# Nanobody mutations against a GspE N-terminal domain protein

The target is a type II secretion system protein GspE N-terminal domain-containing protein from Phycisphaerae.

Target sequence: MARQLTESDARIALKDHLGEKAMTARLAHGLLIDAETIIQMLDDPSVVRYPVQIRFDSEPLEPGEFAAPLPLGEHPSAGFCLCIHPFFEQQPEAWPLLIAYHIPSINYGEIVSHEDAEHFGSVLLGLDTETYYQALCELADSIPGSAGCG

Starting nanobody, numbered sequentially: QVQLQESGGGLVQAGGSLTLSCAVSGLPFSLSSMGWFRQAPGKEREFVAAIGWSGGSTYYTDSVKGRFTISRDNAKNTVFLQMNSLKPEDTAVYYCAAVISLNVNYLSTEEWYAYWGQGTQVTVSS

Co-folded model of the target and the binder:
Amino acid sequence: MARQLTESDARIALKDHLGEKAMTARLAHGLLIDAETIIQMLDDPSVVRYPVQIRFDSEPLEPGEFAAPLPLGEHPSAGFCLCIHPFFEQQPEAWPLLIAYHIPSINYGEIVSHEDAEHFGSVLLGLDTETYYQALCELADSIPGSAGCG
Amino acid sequence: QVQLQESGGGLVQAGGSLTLSCAVSGLPFSLSSMGWFRQAPGKEREFVAAIGWSGGSTYYTDSVKGRFTISRDNAKNTVFLQMNSLKPEDTAVYYCAAVISLNVNYLSTEEWYAYWGQGTQVTVSS
Repeated sequence: MARQLTESDARIALKDHLGEKAMTARLAHGLLIDAETIIQMLDDPSVVRYPVQIRFDSEPLEPGEFAAPLPLGEHPSAGFCLCIHPFFEQQPEAWPLLIAYHIPSINYGEIVSHEDAEHFGSVLLGLDTETYYQALCELADSIPGSAGCG
Repeated sequence: QVQLQESGGGLVQAGGSLTLSCAVSGLPFSLSSMGWFRQAPGKEREFVAAIGWSGGSTYYTDSVKGRFTISRDNAKNTVFLQMNSLKPEDTAVYYCAAVISLNVNYLSTEEWYAYWGQGTQVTVSS
């Protein structure tokens, strides 16, 4: 009997796909991903499918969030604002970590789990996943008044 | 805090020239694209000119091509609009706008820009 696809099978396939996309992007853009490089990746259609701009604004963010994508229209082709907490405006060394985390949800929407985003970002930045997760937690904790990773 | 401050507006006779400046602070200027828009009384705000982050891509609305030149100075975080051969139809409030993006394909689209100045009045008398 042909096996029906389950949600678990689909989740594994998405995670594997994201890992492959991250590795391809990393190899295309070089091994050291600094603030300029991660912003260049946002303009590369093989990495990010839709137009993206950056805005330093905490209004769209929930408490403790370091960044979030905001759709600029009803269809993803209208683009996204990636809204980054203003605390990080003068910390460009943090931008690769914060931005890489949100690339999957820009490309694929709400089906992207936290684990999917962590996998993508860790592969893109050349970090093991636990190291990437800890770095993100430290950044979230650094926001004044925040209570750590969610 | 991102701030865009226009200057250089004023009253000028038709055929004259003005240079508008927009001083930008609080954003990574060398990674940002800039635009000029204008709004005449009773009309919607319209695109005038834009310049990409590197300065290599420039765009102009048809009615200003050949008369206006957009430029940028990344050392001074400033974008300029040189306006020559001014016509009464150029009378408007001119707005500077910015977006932190290397994508240059949307620079004539008002909704693409995230940051806006307060505007400077240009009045061209006949």

All structures and binding effects here, however plausible, are computed rather than measured.

## CDR3 and the target helix around Gln40

Round 1 makes one change to the binder, p.Leu102Ile, where leucine rests against target Ile39, Gln40 and Asp43. The predicted outcome is a decline in binding. The complex cannot be modelled reliably, perhaps because isoleucine branches too near the backbone to fit this helix face.

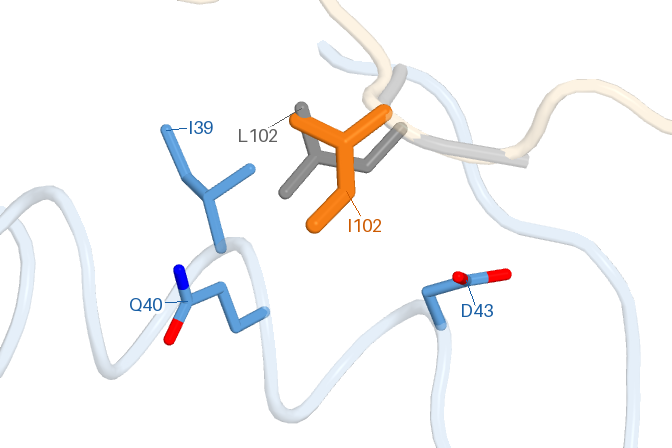
The p.Leu102Ile mutation beside target Ile39, Gln40 and Asp43, with the old side chain gray, the new one orange and target residues blue. Each close-up shows one of several predicted models, with close polar atoms joined by dashes; the description keeps to bonds found in a majority of the models.

Round 2 pairs p.Ser32Met, at a CDR1 position without steady target contact, with p.Tyr106Ile, whose ring lies against target Pro51. Honestly, the prediction looks like a big step backward. No dependable pose emerges. Losing the ring could matter, but so could the bulkier methionine.

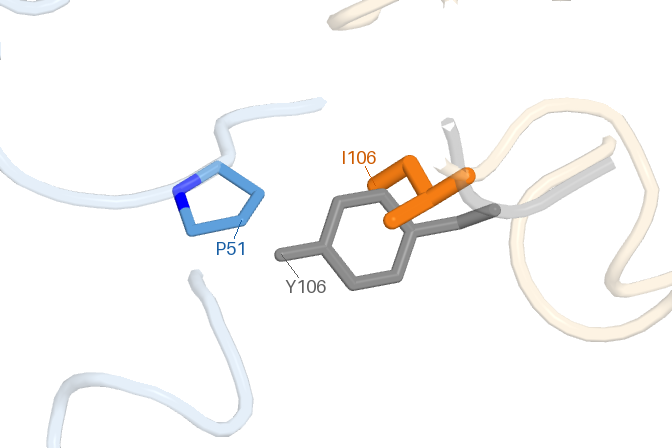
The p.Tyr106Ile mutation beside target Pro51.

Round 3 examines p.Leu102Gln with p.Tyr106Arg, replacing the residues against the target's helix and its Pro51, respectively. The computed result is a gain, and this becomes the running best. Gln102 keeps leucine's partners, while Arg106 retains Pro51 and adds hydrogen bonds to the backbone of target Ser77 and Ala78. Glutamine plausibly suits the partly polar helix, and arginine has the reach for backbone carbonyls, though their contributions are not separated.

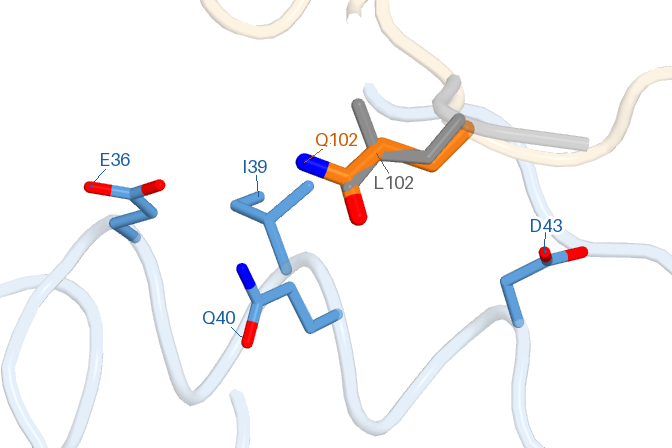
The p.Leu102Gln mutation with target Glu36, Ile39, Gln40 and Asp43.

## CDR1 and neighboring CDR3 positions

Round 4, re: p.Leu31Ala, shortening a side chain that touches target Glu36 and Ile39: the variant is predicted to bind more loosely. Ala31 keeps only Ile39, and a new contact between binder Ala114 and target Arg55 does not compensate. A methyl group probably fills too little space.

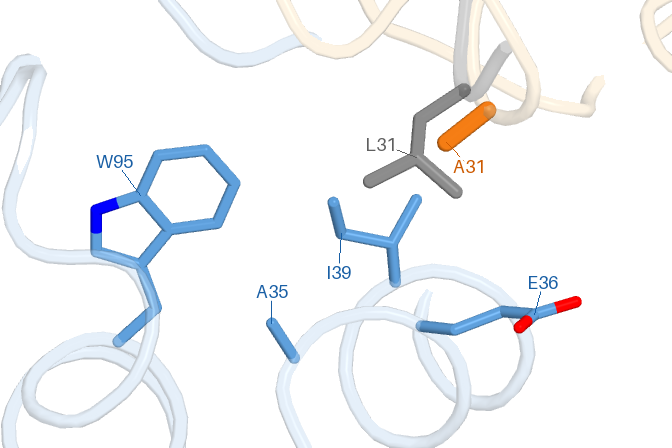
The p.Leu31Ala mutation near target Glu36, Ile39 and Trp95.

Round 5 introduces p.Leu31Ile at that same helix contact, plus p.Ser101Asn, where serine hydrogen-bonds to the backbone of target Val52 and touches its Gln53. The predicted outcome is a steep decline, with no trustworthy pose. Asparagine may crowd the target strand, or isoleucine may fit the helix poorly.

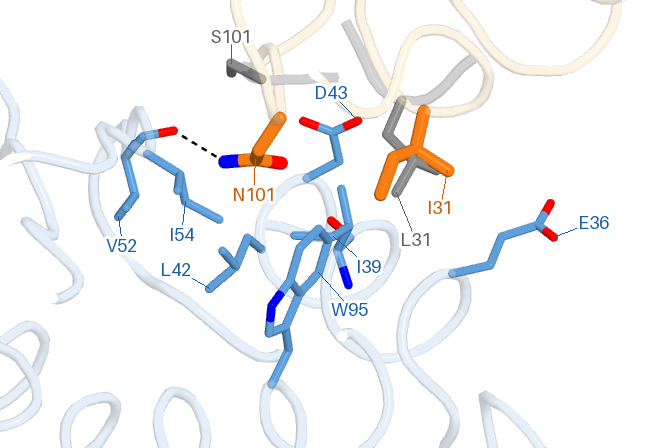
The p.Ser101Asn and p.Leu31Ile mutations near target Glu36, Ile39, Val52 and Ile54.

Round 6 combines p.Leu27Phe, where leucine grazes target Glu89, and p.Val99Asp, where valine leans on target Gln53. Honestly, this mutant models as a major setback. Its placement is uncertain. Partly burying aspartate's charge could be costly, although the phenylalanine cannot be ruled out.

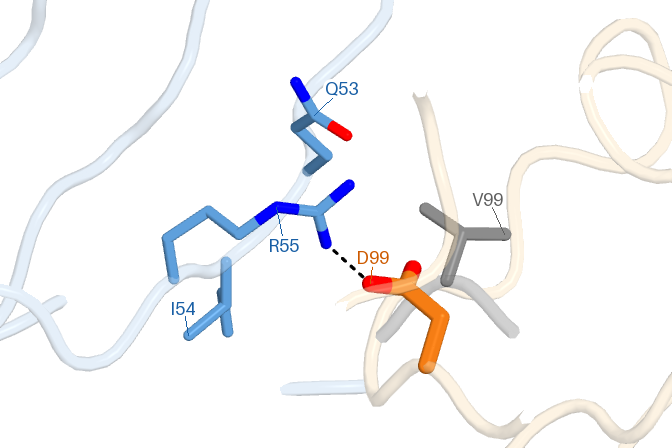
The p.Val99Asp mutation beside target Gln53, Ile54 and Arg55.

Round 7 examines p.Gly26Tyr, at a glycine that just brushes target Glu89. The result is predicted parity with the running best, which stays unchanged. Tyrosine also only skims Glu89, and binder Leu31 loses target Ile39. The ring seems to find little to grip at this edge.

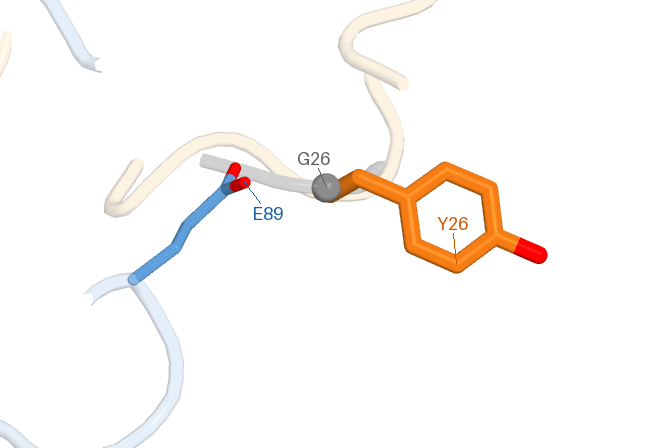
The p.Gly26Tyr mutation near target Glu89.

## Along CDR3 and the target strand

Round 8, re: p.Asn105Asp and p.Thr109Ser, both at positions lacking steady target contact: the variant is predicted to bind more tightly, so both carry forward. Neither new residue engages the target, and binder Asn103 loses a backbone hydrogen bond to target Asp43. The contacts do not explain this gain.

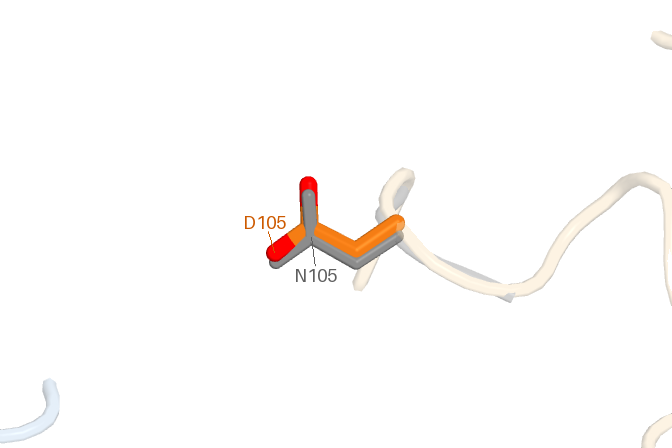
The p.Asn105Asp mutation, with no target residue close enough to draw.

Round 9 makes two changes, p.Ile100Pro and p.Trp112Val. Ile100 forms a backbone-to-backbone hydrogen bond with target Ile54 and nestles against that residue and Phe56. Trp112 covers target Pro51, Val52, Gln53 and Leu72, with its backbone hydrogen-bonded to Gln53. Predicted binding falls sharply, and no convincing pose remains. Either could be responsible: proline lacks a backbone NH for strand pairing, and valine cannot span the tryptophan's patch.

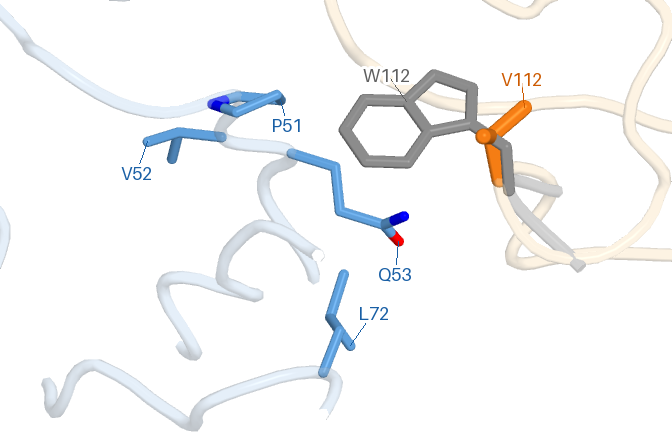
The p.Trp112Val mutation laid onto the earlier pose, beside target Pro51, Val52, Gln53 and Leu72.

Round 10 tries p.Leu31Glu, by target Glu36, with p.Ile100Ser, by target Ile54 and Phe56. Honestly, the prediction looks far worse than the running best. The binder has no reliable placement. Glutamate may repel Glu36, and serine gives up hydrophobic packing, so either could contribute.

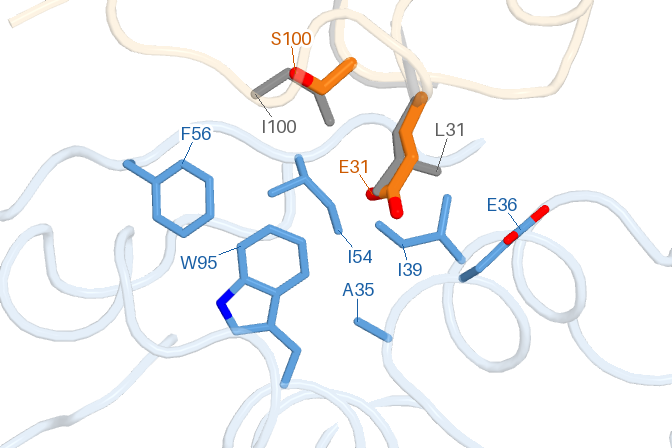
The p.Ile100Ser and p.Leu31Glu mutations laid onto the earlier pose, near target Glu36, Ile39, Ile54 and Phe56.

Round 11 examines p.Trp112Gln alone, replacing the ring that spans target Pro51 through Gln53 and Leu72. The computed result is a heavy loss, without a credible pose. Glutamine still has a backbone able to hydrogen-bond, so the broad aromatic surface is probably what it lacks.

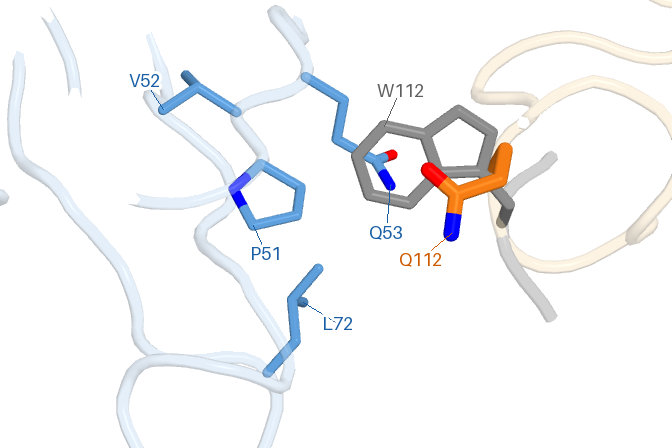
The p.Trp112Gln mutation beside target Pro51, Val52, Gln53 and Leu72.

Round 12, re: p.Ile100Phe, at the contact with target Ile54 and Phe56: the variant is predicted to bind much more loosely. Phe100 keeps both partners and the backbone bond. However, binder Gln102 loses target Ile39 and Gln40, binder Trp53 gains target Glu36 and Gln40, and binder Asn103 bonds to target Asp43 through its backbone instead of its side chain. The larger ring may shift how the loops sit, suggesting that shape matters alongside hydrophobicity.

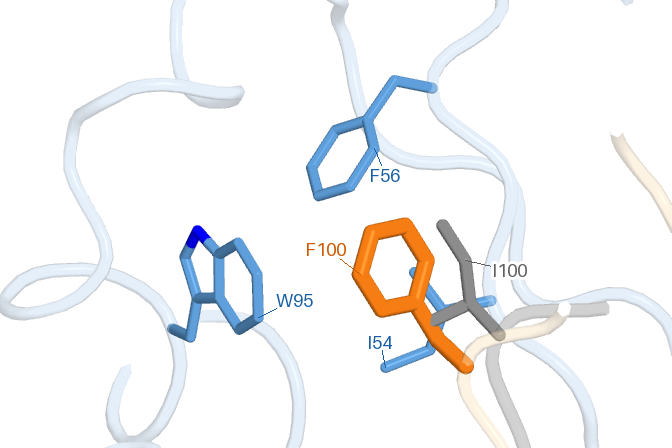
The p.Ile100Phe mutation among target Ile54, Phe56 and Trp95.

## The loops around the target helix

Round 13 makes the change p.Leu31Val, at the position facing target Glu36 and Ile39. The predicted outcome is an improvement, and valine joins the running best. It touches target Ile39 and Trp95. Binder Pro28 gains target Phe56 and binder Trp53 gains target Glu36 and Ile39, while binder Gln102 loses Ile39. Valine may let the loops settle closer than leucine does while filling more space than alanine.

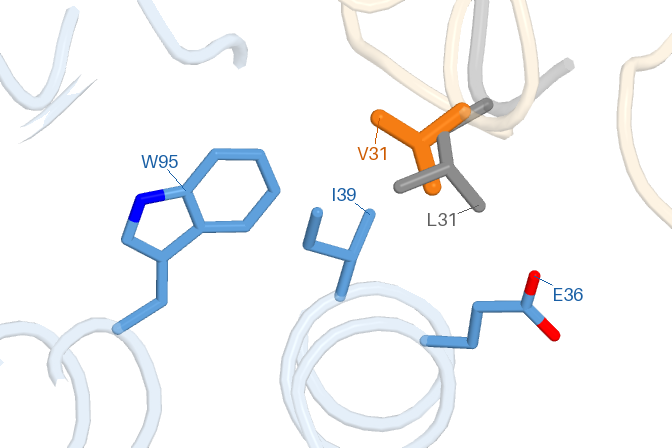
The p.Leu31Val mutation near target Glu36, Ile39 and Trp95.

Round 14 combines p.Val31Leu, against target Ile39 and Trp95, with p.Gln102Ser, against target Asp43. Honestly, this one models as a step backward. Leu31 adds target Glu36, and Ser102 touches target Gln40 instead of Asp43. Binder Tyr115 gains a hydrogen bond to the target Phe56 backbone, but binder Ser54 loses one to target Gln40. Undoing round 13 could account for the loss, so serine's role is unclear.

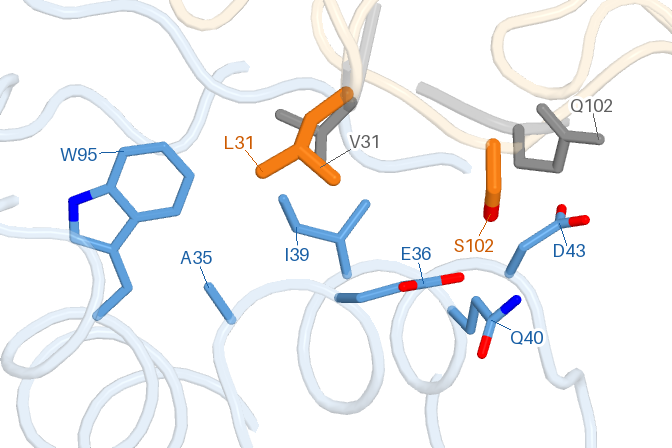
The p.Val31Leu and p.Gln102Ser mutations near target Ile39, Gln40, Asp43 and Trp95.

Round 15 examines p.Gly52Ile, at a CDR2 position without steady target contact, and p.Val104Arg, where valine grazes target Asp43. The result is a predicted gain, and both are kept. Binder Ile52 stays clear of the target, Arg104 only brushes Asp43, and binder Asn103 loses target Pro51. Charge attraction or firmer loops might help, but the contacts offer no clear explanation.

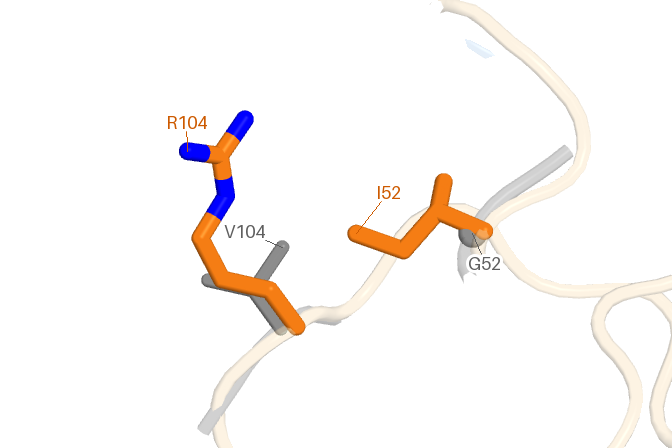
The p.Val104Arg and p.Gly52Ile mutations, with no target residue close enough to draw.

Round 16, re: p.Gln102Arg, where glutamine rests on target Asp43: the variant is predicted to bind far more loosely. Arginine merely skims target Glu36, Gln40 and Asp43. Binder Val31 loses target Trp95, and binder Trp53 loses target Glu36 and Ile39. Despite the nearby acids, arginine seems too bulky here and may push neighboring loops away.

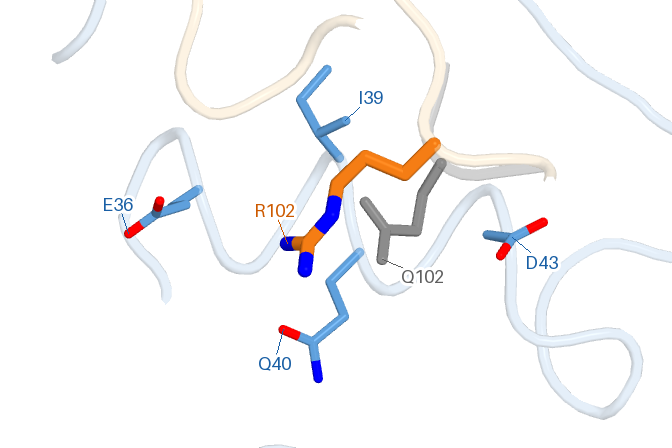
The p.Gln102Arg mutation near target Glu36, Ile39, Gln40 and Asp43.

Round 17 makes that same p.Gln102Arg change beside target Asp43, plus p.Pro28Thr, where proline sits against target Phe56, Glu89 and Trp95. The predicted outcome is a large decline. Thr28 keeps only Trp95, and arginine again makes glancing contacts. Binder Ser54 and Asn103 lose their hydrogen bonds to target Gln40 and Asp43, though binder Tyr115 gains one to the target Phe56 backbone. Arginine alone already fares poorly, so threonine's cost is uncertain.

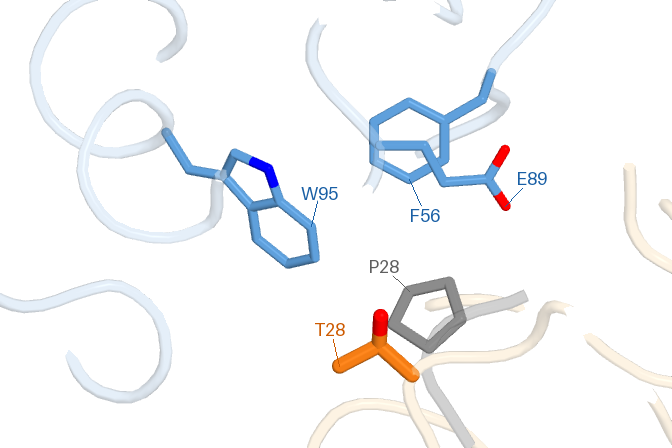
The p.Pro28Thr mutation beside target Phe56, Glu89 and Trp95.

## The whole interface

The overall best comes from round 15 and carries p.Leu31Val, p.Gly52Ile, p.Leu102Gln, p.Val104Arg, p.Asn105Asp, p.Tyr106Arg and p.Thr109Ser. It is predicted to bind far better than the starting nanobody, with a confidently modelled interface.

Its sequence: QVQLQESGGGLVQAGGSLTLSCAVSGLPFSVSSMGWFRQAPGKEREFVAAIIWSGGSTYYTDSVKGRFTISRDNAKNTVFLQMNSLKPEDTAVYYCAAVISQNRDRLSSEEWYAYWGQGTQVTVSS

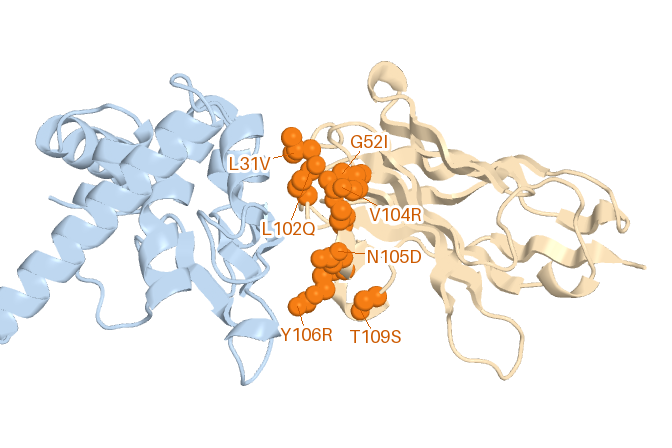
The whole final complex, with the target pale blue, the binder pale orange and side chains differing from the start as orange spheres.

The predictions favor a CDR3 anchored along the target strand, with isoleucine at binder position 100 pairing with target Ile54 and tryptophan at 112 covering target Pro51 through Gln53 and Leu72. Arginine at 106 extends that grip to the target Ser77 and Ala78 backbone.

Around the target helix, they favor a compact hydrophobic valine at binder position 31 and a neutral, polar glutamine at 102. Binder Trp53, Ser54 and Asn103 add packing and hydrogen bonds there, while binder Pro28 rests against target Phe56 and Trp95.

They argue against phenylalanine at 100, arginine or isoleucine at 102, alanine at 31 and giving up the ring at 112. Aspartate at 99, glutamate at 31 and asparagine at 101 also look risky, though each appears only alongside another mutation.